The polyhydroxyalkanoic acid system protein from Myxococcota poses a problem of mixed chemistry. Its site combines methionine and phenylalanine side chains, which are costly to leave in water, with charged residues and exposed loop backbone, which are costly to bury without a partner. The binder facing this surface is a 116-residue nanobody (VHH).

Target sequence: MKTHKIPHDLDLDLAKLAARKAAEAYGERFAEYNYKANWVRDDRVELSFEVMGKRLDGAMTVKPRQLDLELDVPFMFRPFQSKAISLIEREALSWIEKARKGELS

Starting nanobody: EVQLVESGGGLVQPGRSLTLSCAASGFAVRDHVSGWYRQAPGKQRELVAAIFRSLTDYADSVKGRFTISRDNAKNSIYLQMNSLRPEDTALYYCAAFFVEDFGRYWGQGTQVTVSS

Co-folded model of the target and the binder:
Amino acid sequence: MKTHKIPHDLDLDLAKLAARKAAEAYGERFAEYNYKANWVRDDRVELSFEVMGKRLDGAMTVKPRQLDLELDVPFMFRPFQSKAISLIEREALSWIEKARKGELS
Amino acid sequence: EVQLVESGGGLVQPGRSLTLSCAASGFAVRDHVSGWYRQAPGKQRELVAAIFRSLTDYADSVKGRFTISRDNAKNSIYLQMNSLRPEDTALYYCAAFFVEDFGRYWGQGTQVTVSS
Repeated sequence: MKTHKIPHDLDLDLAKLAARKAAEAYGERFAEYNYKANWVRDDRVELSFEVMGKRLDGAMTVKPRQLDLELDVPFMFRPFQSKAISLIEREALSWIEKARKGELS
Repeated sequence: EVQLVESGGGLVQPGRSLTLSCAASGFAVRDHVSGWYRQAPGKQRELVAAIFRSLTDYADSVKGRFTISRDNAKNSIYLQMNSLRPEDTALYYCAAFFVEDFGRYWGQGTQVTVSS
């Protein structure tokens, strides 16, 4: 399992808030995939989806200067892992920008 | 425009065979995880089989009886259904997963009815 690091320049409390708002927003968008988000710590959420009969698991850890993304993709989906990481990073950067602008609500 | 069109459904007796076809357009099936789902009356849509490259996977209820395959030249996927049972009666849907928008595309479905 590899950790992908996404830098941010937010205050830690603001970064944690952004992550919580993001996890909530994706709950509506991905309900059909049995999306679940479980905050196991103040700074870490575990995520799961079911796509084409396969469970995809991930986690995001909010650190002072970076977000740590972990993915556990099934073998059939591994050729798409790099693209998935790029798409997730783009979404994360969008949420960081929303937080920077005071637009999290 | 992404489209998936299923065909080949019908009424068959238990123990018989049927082949479903799915013609895809607007994308190349070889580049996506694709598969077949089914939905029986009053039940949720469930995965039947999935394919990507040389990898296949099947629901336990159809393993050994159903075979998924792909023809890249015809941009199509197929489901060979052998030893059909009444519980295989359902509306069968072709599906493809697109990482780009984290979405699944569906056809309109083809009905399979297994009855004496």

All structures here are modeled, so every effect on binding is a prediction rather than a measurement. Residues are numbered sequentially along each chain, not by an antibody scheme. Mutations are always in the binder, and each variant is built on and compared with the template, the best design so far.

## Variant 1: Phe102Asp

The Phe102Asp variant is predicted to bind the target less avidly than the template. In CDR3, Phe102 lies against target Phe30, Tyr33, Phe49 and Val51, and its backbone hydrogen-bonds to Tyr33. The aspartate variant cannot be placed reliably, but a small, charged side chain is presumably a poor substitute for a ring in this aromatic patch.

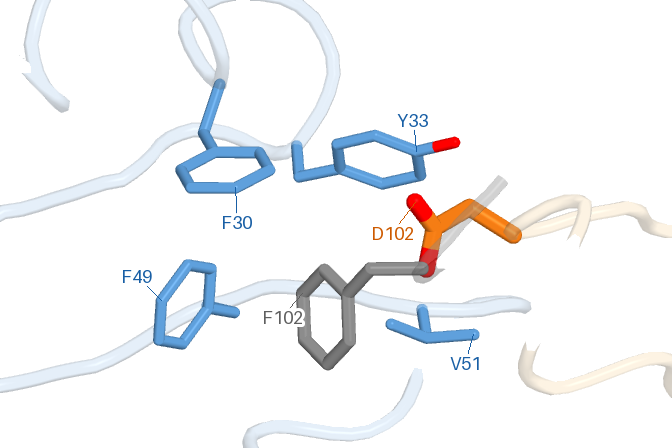
Phe102Asp, with the old side chain in gray, the new one in orange, and target Phe30, Tyr33, Phe49 and Val51 in blue. Each close-up shows one of several predicted models, with close polar atoms joined by dashes; the text goes by what most predictions agree on, which may be fewer bonds.

## Variant 2: Arg53Met+Thr56Val

Arg53Met+Thr56Val on the binder: predicted binding is flat against the template. These CDR2 positions only graze the target before and after, 53 at Pro79 and 56 at Met76, so the added hydrophobic surface probably has little to cover. Binder Phe97 picks up a contact with target Tyr33, without evident benefit. Neither mutation is kept.

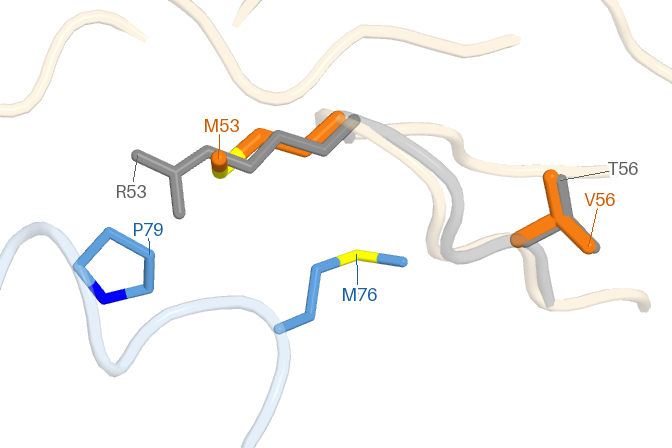
Arg53Met+Thr56Val beside target Met76 and Pro79.

## Variant 3: Gly35Arg

With Gly35Arg, the binder is predicted to hold the target far less tightly. Gly35 in CDR1 makes slight contact with target Met52, a loop residue surrounded by binder side chains that include Val33, Tyr37, Leu47 and Phe97. No dependable structure emerges for the variant. A long, charged arginine probably takes up room that the methionine needs.

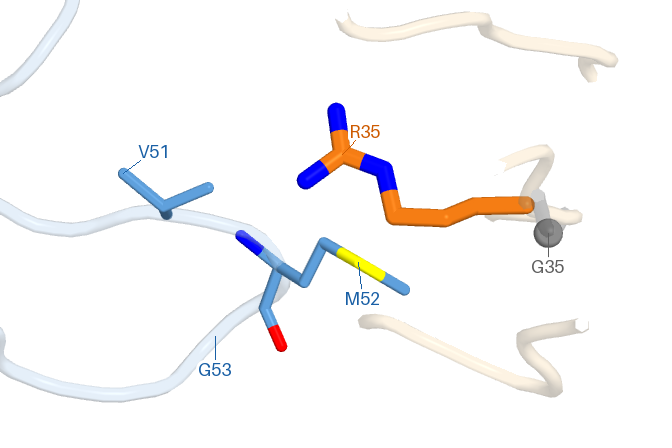
Gly35Arg with target Val51, Met52 and Gly53.

## Variant 4: Val33Trp

Consider Val33Trp. Relative to the template, the computed affinity is lowered. Val33 in CDR1 fits among target Met52, Met76 and Phe77. Tryptophan is also hydrophobic, but its indole may be too large for that space, although the modeled complex is too uncertain to show a specific clash.

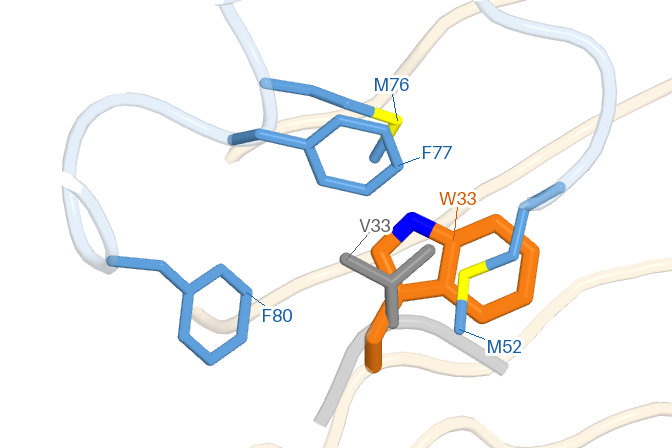
Val33Trp among target Met52, Met76, Phe77 and Phe80.

## Variant 5: Val33Phe

Next is the binder carrying Val33Phe, which underperforms the template in predicted binding. Whether the valine's contacts with target Met52, Met76 and Phe77 survive is unclear, since the geometry is again unresolved. Phenylalanine is smaller than tryptophan and lacks its polar NH, which suggests that even a plain ring is too bulky here. Val33 stays.

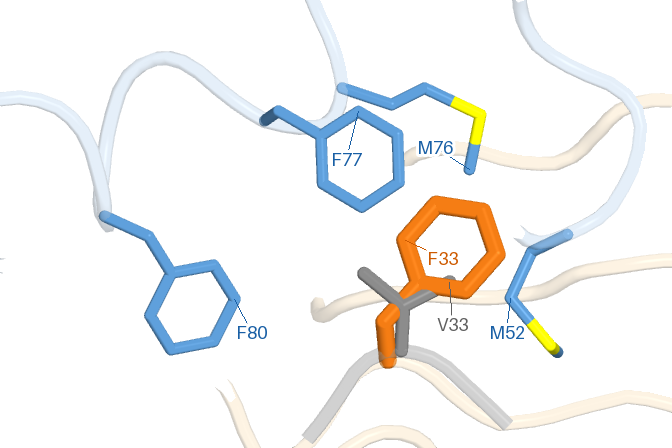
Val33Phe among target Met52, Met76, Phe77 and Phe80.

## Variant 6: Asp57Tyr

Once Asp57Tyr is introduced, the nanobody is expected to be a weaker binder. Asp57 in CDR2 rests against target Lys54 and forms a salt bridge with it. Tyrosine removes the charge and adds a large ring beside the target loop. Without a trustworthy model of the complex, this variant cannot separate those effects.

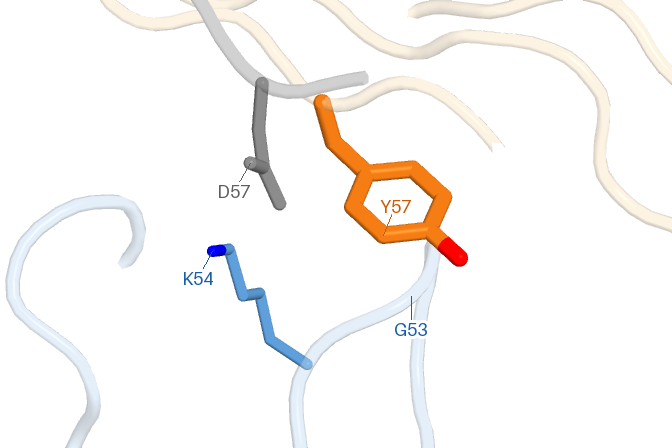
Asp57Tyr next to target Gly53 and Lys54.

## Variant 7: Val99Leu

The Val99Leu variant is expected to bind less avidly than the template. Val99 in CDR3 sits on a target helix, touching Phe80, Lys83 and Ala84. The leucine variant has no well-defined binding mode. Both residues are aliphatic, so shape is the likely cause: the short, beta-branched valine may fit where a longer chain does not.

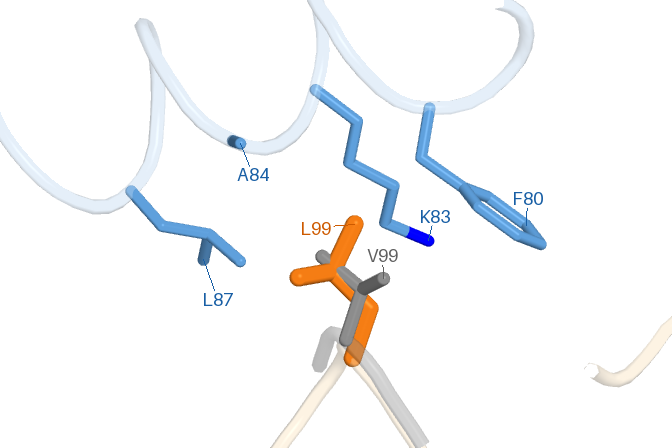
Val99Leu with target Phe80, Lys83, Ala84 and Leu87.

## Variant 8: Asp57Asn

Asp57Asn on the binder: predicted binding is sharply up. The salt bridge to target Lys54 goes, but Asn57 still leans on that lysine and now hydrogen-bonds to the backbone of target Met52 and Gly53. Binder Ala50 also comes into contact with Met52.

An amide can donate hydrogen bonds to backbone carbonyls, which a carboxylate cannot, and it costs less to withdraw from water. That plausibly outweighs the lost ion pair. This variant becomes the template.

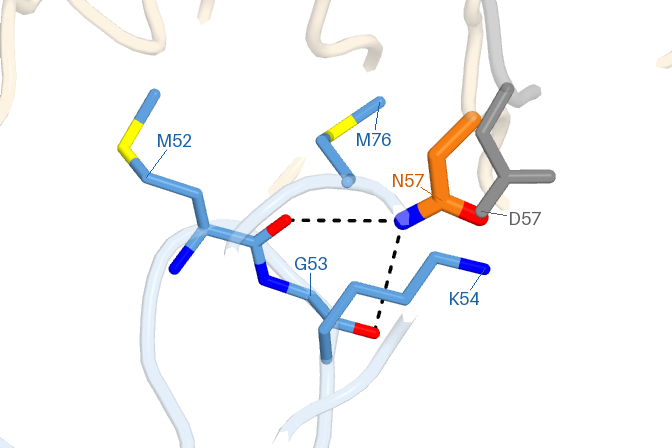
Asp57Asn with target Met52, Gly53, Lys54 and Met76.

## Variant 9: Glu100Asp

With Glu100Asp, the modeled binder appears to bind just as tightly. The shorter CDR3 side chain keeps the salt bridge to target Lys83 but no longer lies along it, while binder Phe97 gains contact with target Tyr33. Either acid seems able to serve here, and the template retains Glu100.

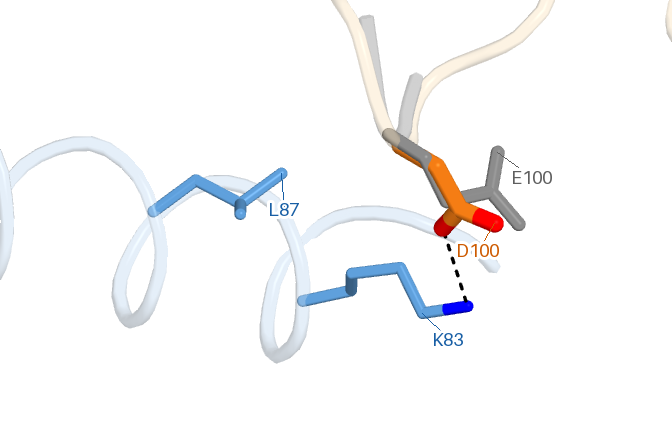
Glu100Asp near target Lys83 and Leu87.

## Variant 10: Thr56Asn

Consider Thr56Asn. The predicted affinity is neither raised nor lowered. Threonine and asparagine both merely brush target Met76. Together with the earlier variant containing valine here, this suggests a tolerant CDR2 position that contributes little to the interface. The template is unchanged.

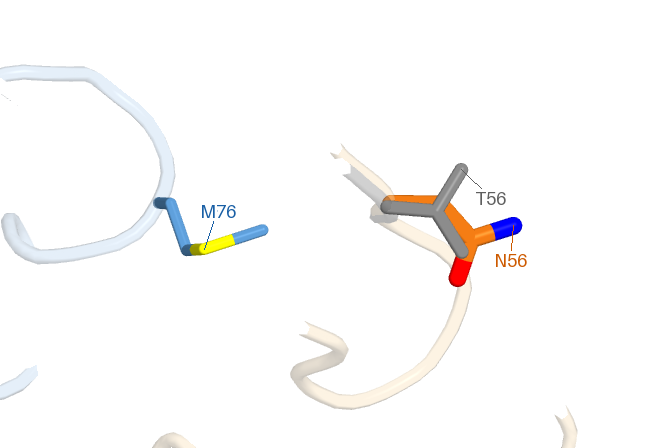
Thr56Asn near target Met76.

## Variant 11: Asn57Trp+Phe97Leu

Here the binder carries Asn57Trp+Phe97Leu and falls far short of the template in computed binding. Tryptophan replaces the amide that bonds to the backbone of target Met52 and Gly53. In CDR3, leucine replaces the ring that touches target Val51, Met52 and Phe77. Either change could be costly, but the complex cannot be modeled with confidence and neither mutation is tested alone.

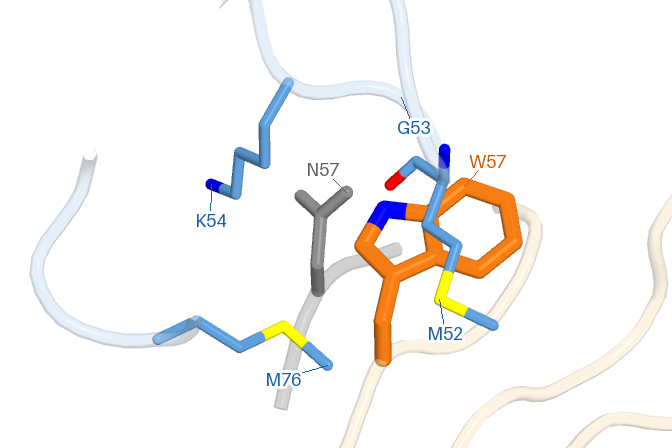
The Asn57Trp mutation with target Met52, Gly53, Lys54 and Met76.

## Variant 12: Gly103Arg

Once Gly103Arg is introduced, the nanobody becomes a tighter binder in the prediction. This CDR3 position has only marginal contact with target Tyr33 as either residue, so the contacts do not explain the gain. Replacing a flexible glycine might steady the loop between binder Phe102 and Arg104, but that is conjecture. Arg103 joins Asn57 in the template.

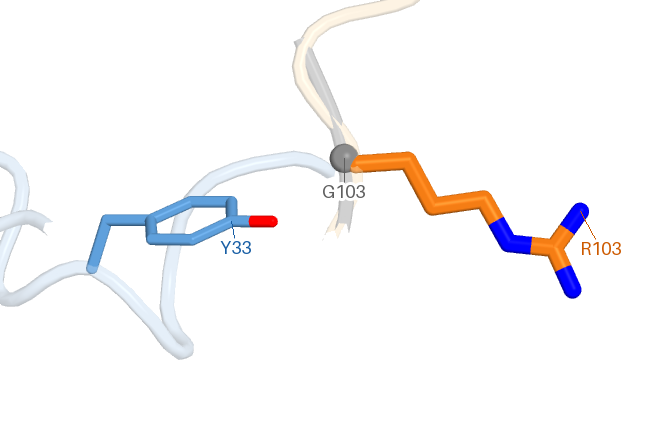
Gly103Arg beside target Tyr33.

## Variant 13: Ile51Asp+Leu55Ser

The Ile51Asp+Leu55Ser variant is predicted to bind more avidly than the template. In CDR2, position 51 still hardly reaches target Met76, and Ser55 meets target Phe75 and Met76 as the leucine does. These unchanged contacts offer no explanation. The more polar pair may alter how the loop sits, and neither mutation can be credited separately. Both are carried forward.

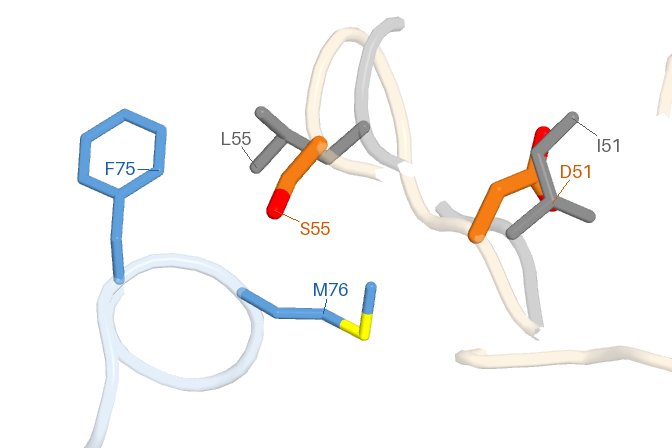
Ile51Asp+Leu55Ser with target Phe75 and Met76.

## Variant 14: Phe52Tyr

Phe52Tyr on the binder: computed binding is level with the template. Either ring at this CDR2 position covers target Pro79 and Phe80, so the hydroxyl seems tolerated. Elsewhere, binder Glu100 gains a backbone hydrogen bond to target Arg90, while binder Phe102 loses its bond to target Tyr33, changes that may offset each other. Phe52 stays.

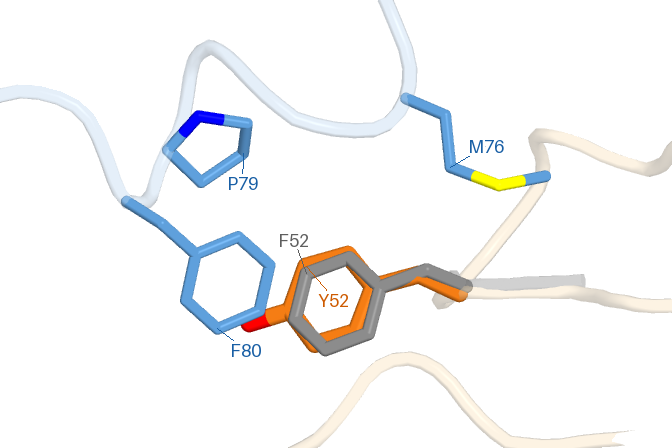
Phe52Tyr with target Met76, Pro79 and Phe80.

## Variant 15: Phe52Leu

With Phe52Leu, the binder is predicted to bind much less tightly. Leucine leaves target Pro79 and Phe80 for Met76 and Phe77, and nearby packing is lost: binder Val33 parts from Met76, Ser55 from Phe75, and Phe97 from Phe77.

New contacts from binder Phe97, Glu100 and Phe102 to target Tyr33, Arg90 and Leu87, respectively, do not compensate. Since tyrosine is tolerated, a flat aromatic ring appears important for seating CDR2 on this helix.

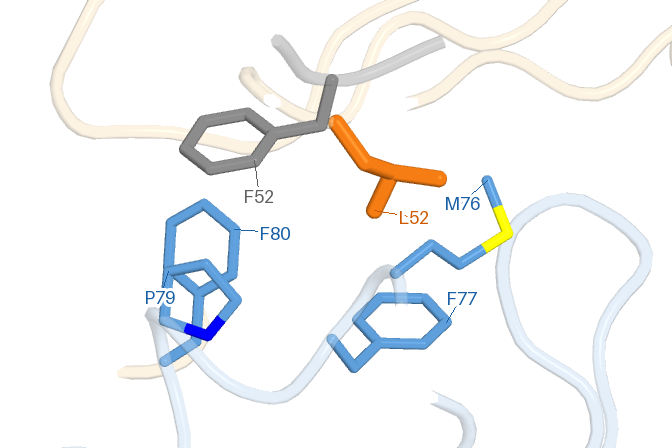
Phe52Leu with target Met76, Phe77, Pro79 and Phe80.

## Variant 16: Val33Leu+Phe102Ile

Consider Val33Leu+Phe102Ile. Relative to the template, the expected affinity is lowered. Leu33 keeps target Met76, Phe77 and Phe80 but loses Met52, as does binder Arg104. Ile102 trades target Val51 for Leu87, while retaining the aromatic neighbors and the backbone hydrogen bond to target Tyr33. Looser enclosure of Met52 or the missing ring could be responsible, and the pair does not tell them apart.

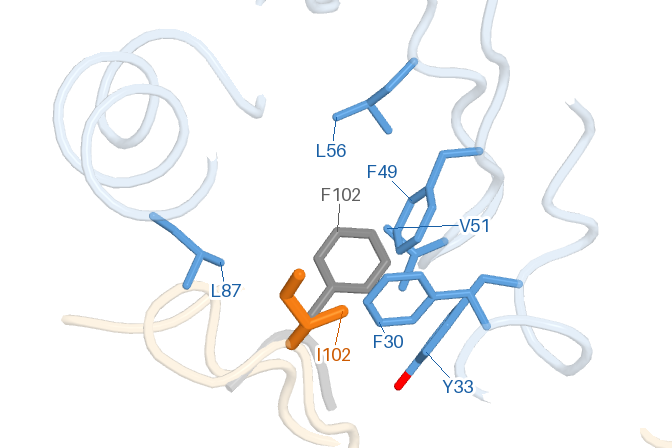
The Phe102Ile mutation with target Phe30, Tyr33, Phe49, Val51, Leu56 and Leu87.

## Variant 17: Asn57Asp

This binder carries Asn57Asp and underperforms the template in modeled binding. The salt bridge to target Lys54 returns, and the hydrogen bonds to the backbone of target Met52 and Gly53 disappear. The preference for asparagine thus holds with Asp51, Ser55 and Arg103 present in the binder, supporting the inference that those backbone bonds are worth more than the charge pair.

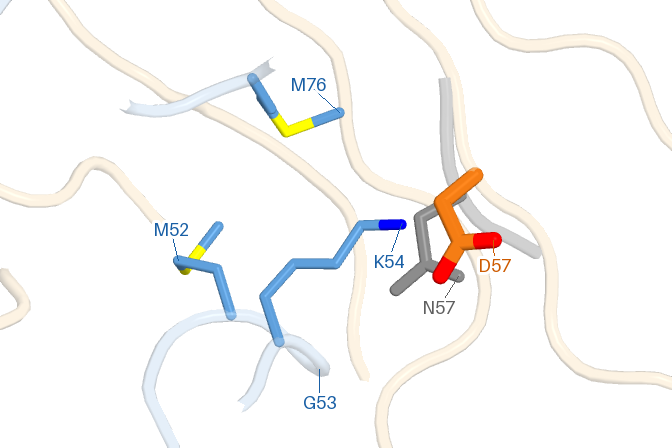
Asn57Asp with target Met52, Gly53, Lys54 and Met76.

## The best-ranked design

Variant 13 is the overall best, carrying Ile51Asp+Leu55Ser+Asp57Asn+Gly103Arg relative to the start. It is predicted to bind far better than the starting nanobody, and its interface is modeled with confidence.

Final sequence: EVQLVESGGGLVQPGRSLTLSCAASGFAVRDHVSGWYRQAPGKQRELVAADFRSSTNYADSVKGRFTISRDNAKNSIYLQMNSLRPEDTALYYCAAFFVEDFRRYWGQGTQVTVSS

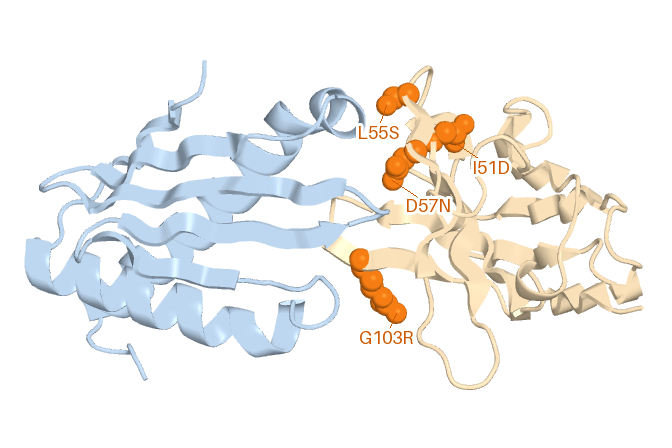
The whole final complex, with the target in pale blue, the binder in pale orange, and side chains that differ from the start as orange spheres.

## What this target wants

The predictions favor a close fit around target Met52. Binder Val33, Tyr37, Leu47, Ala50, Phe97 and Arg104 surround it, while Tyr37 and Asn57 hydrogen-bond to the loop's backbone. Position 57 does best with a compact, neutral amide, even though a target lysine is within reach of an acid. Glycine at 35 and valine at 33 are preferred to the larger residues tried, probably because space is tight.

On either side, the models favor aromatic rings: phenylalanine or tyrosine at binder 52 against target Pro79 and Phe80, and phenylalanine at 102 against target Phe30, Tyr33 and Phe49. Valine suits position 99, and either acid at 100 pairs with target Lys83. Binder Arg104 forms a salt bridge with target Glu32, though no variant tests it.

At the margins, position 56 appears permissive, while Arg103 and the Asp51 and Ser55 pair are favored for reasons the contacts leave open. The predictions argue against arginine at 35, aromatic bulk at 33 or 57, aspartate at 102, and leucine at 52 or 99. At this site, a hydrophobic side chain also appears to need the shape that fits its place.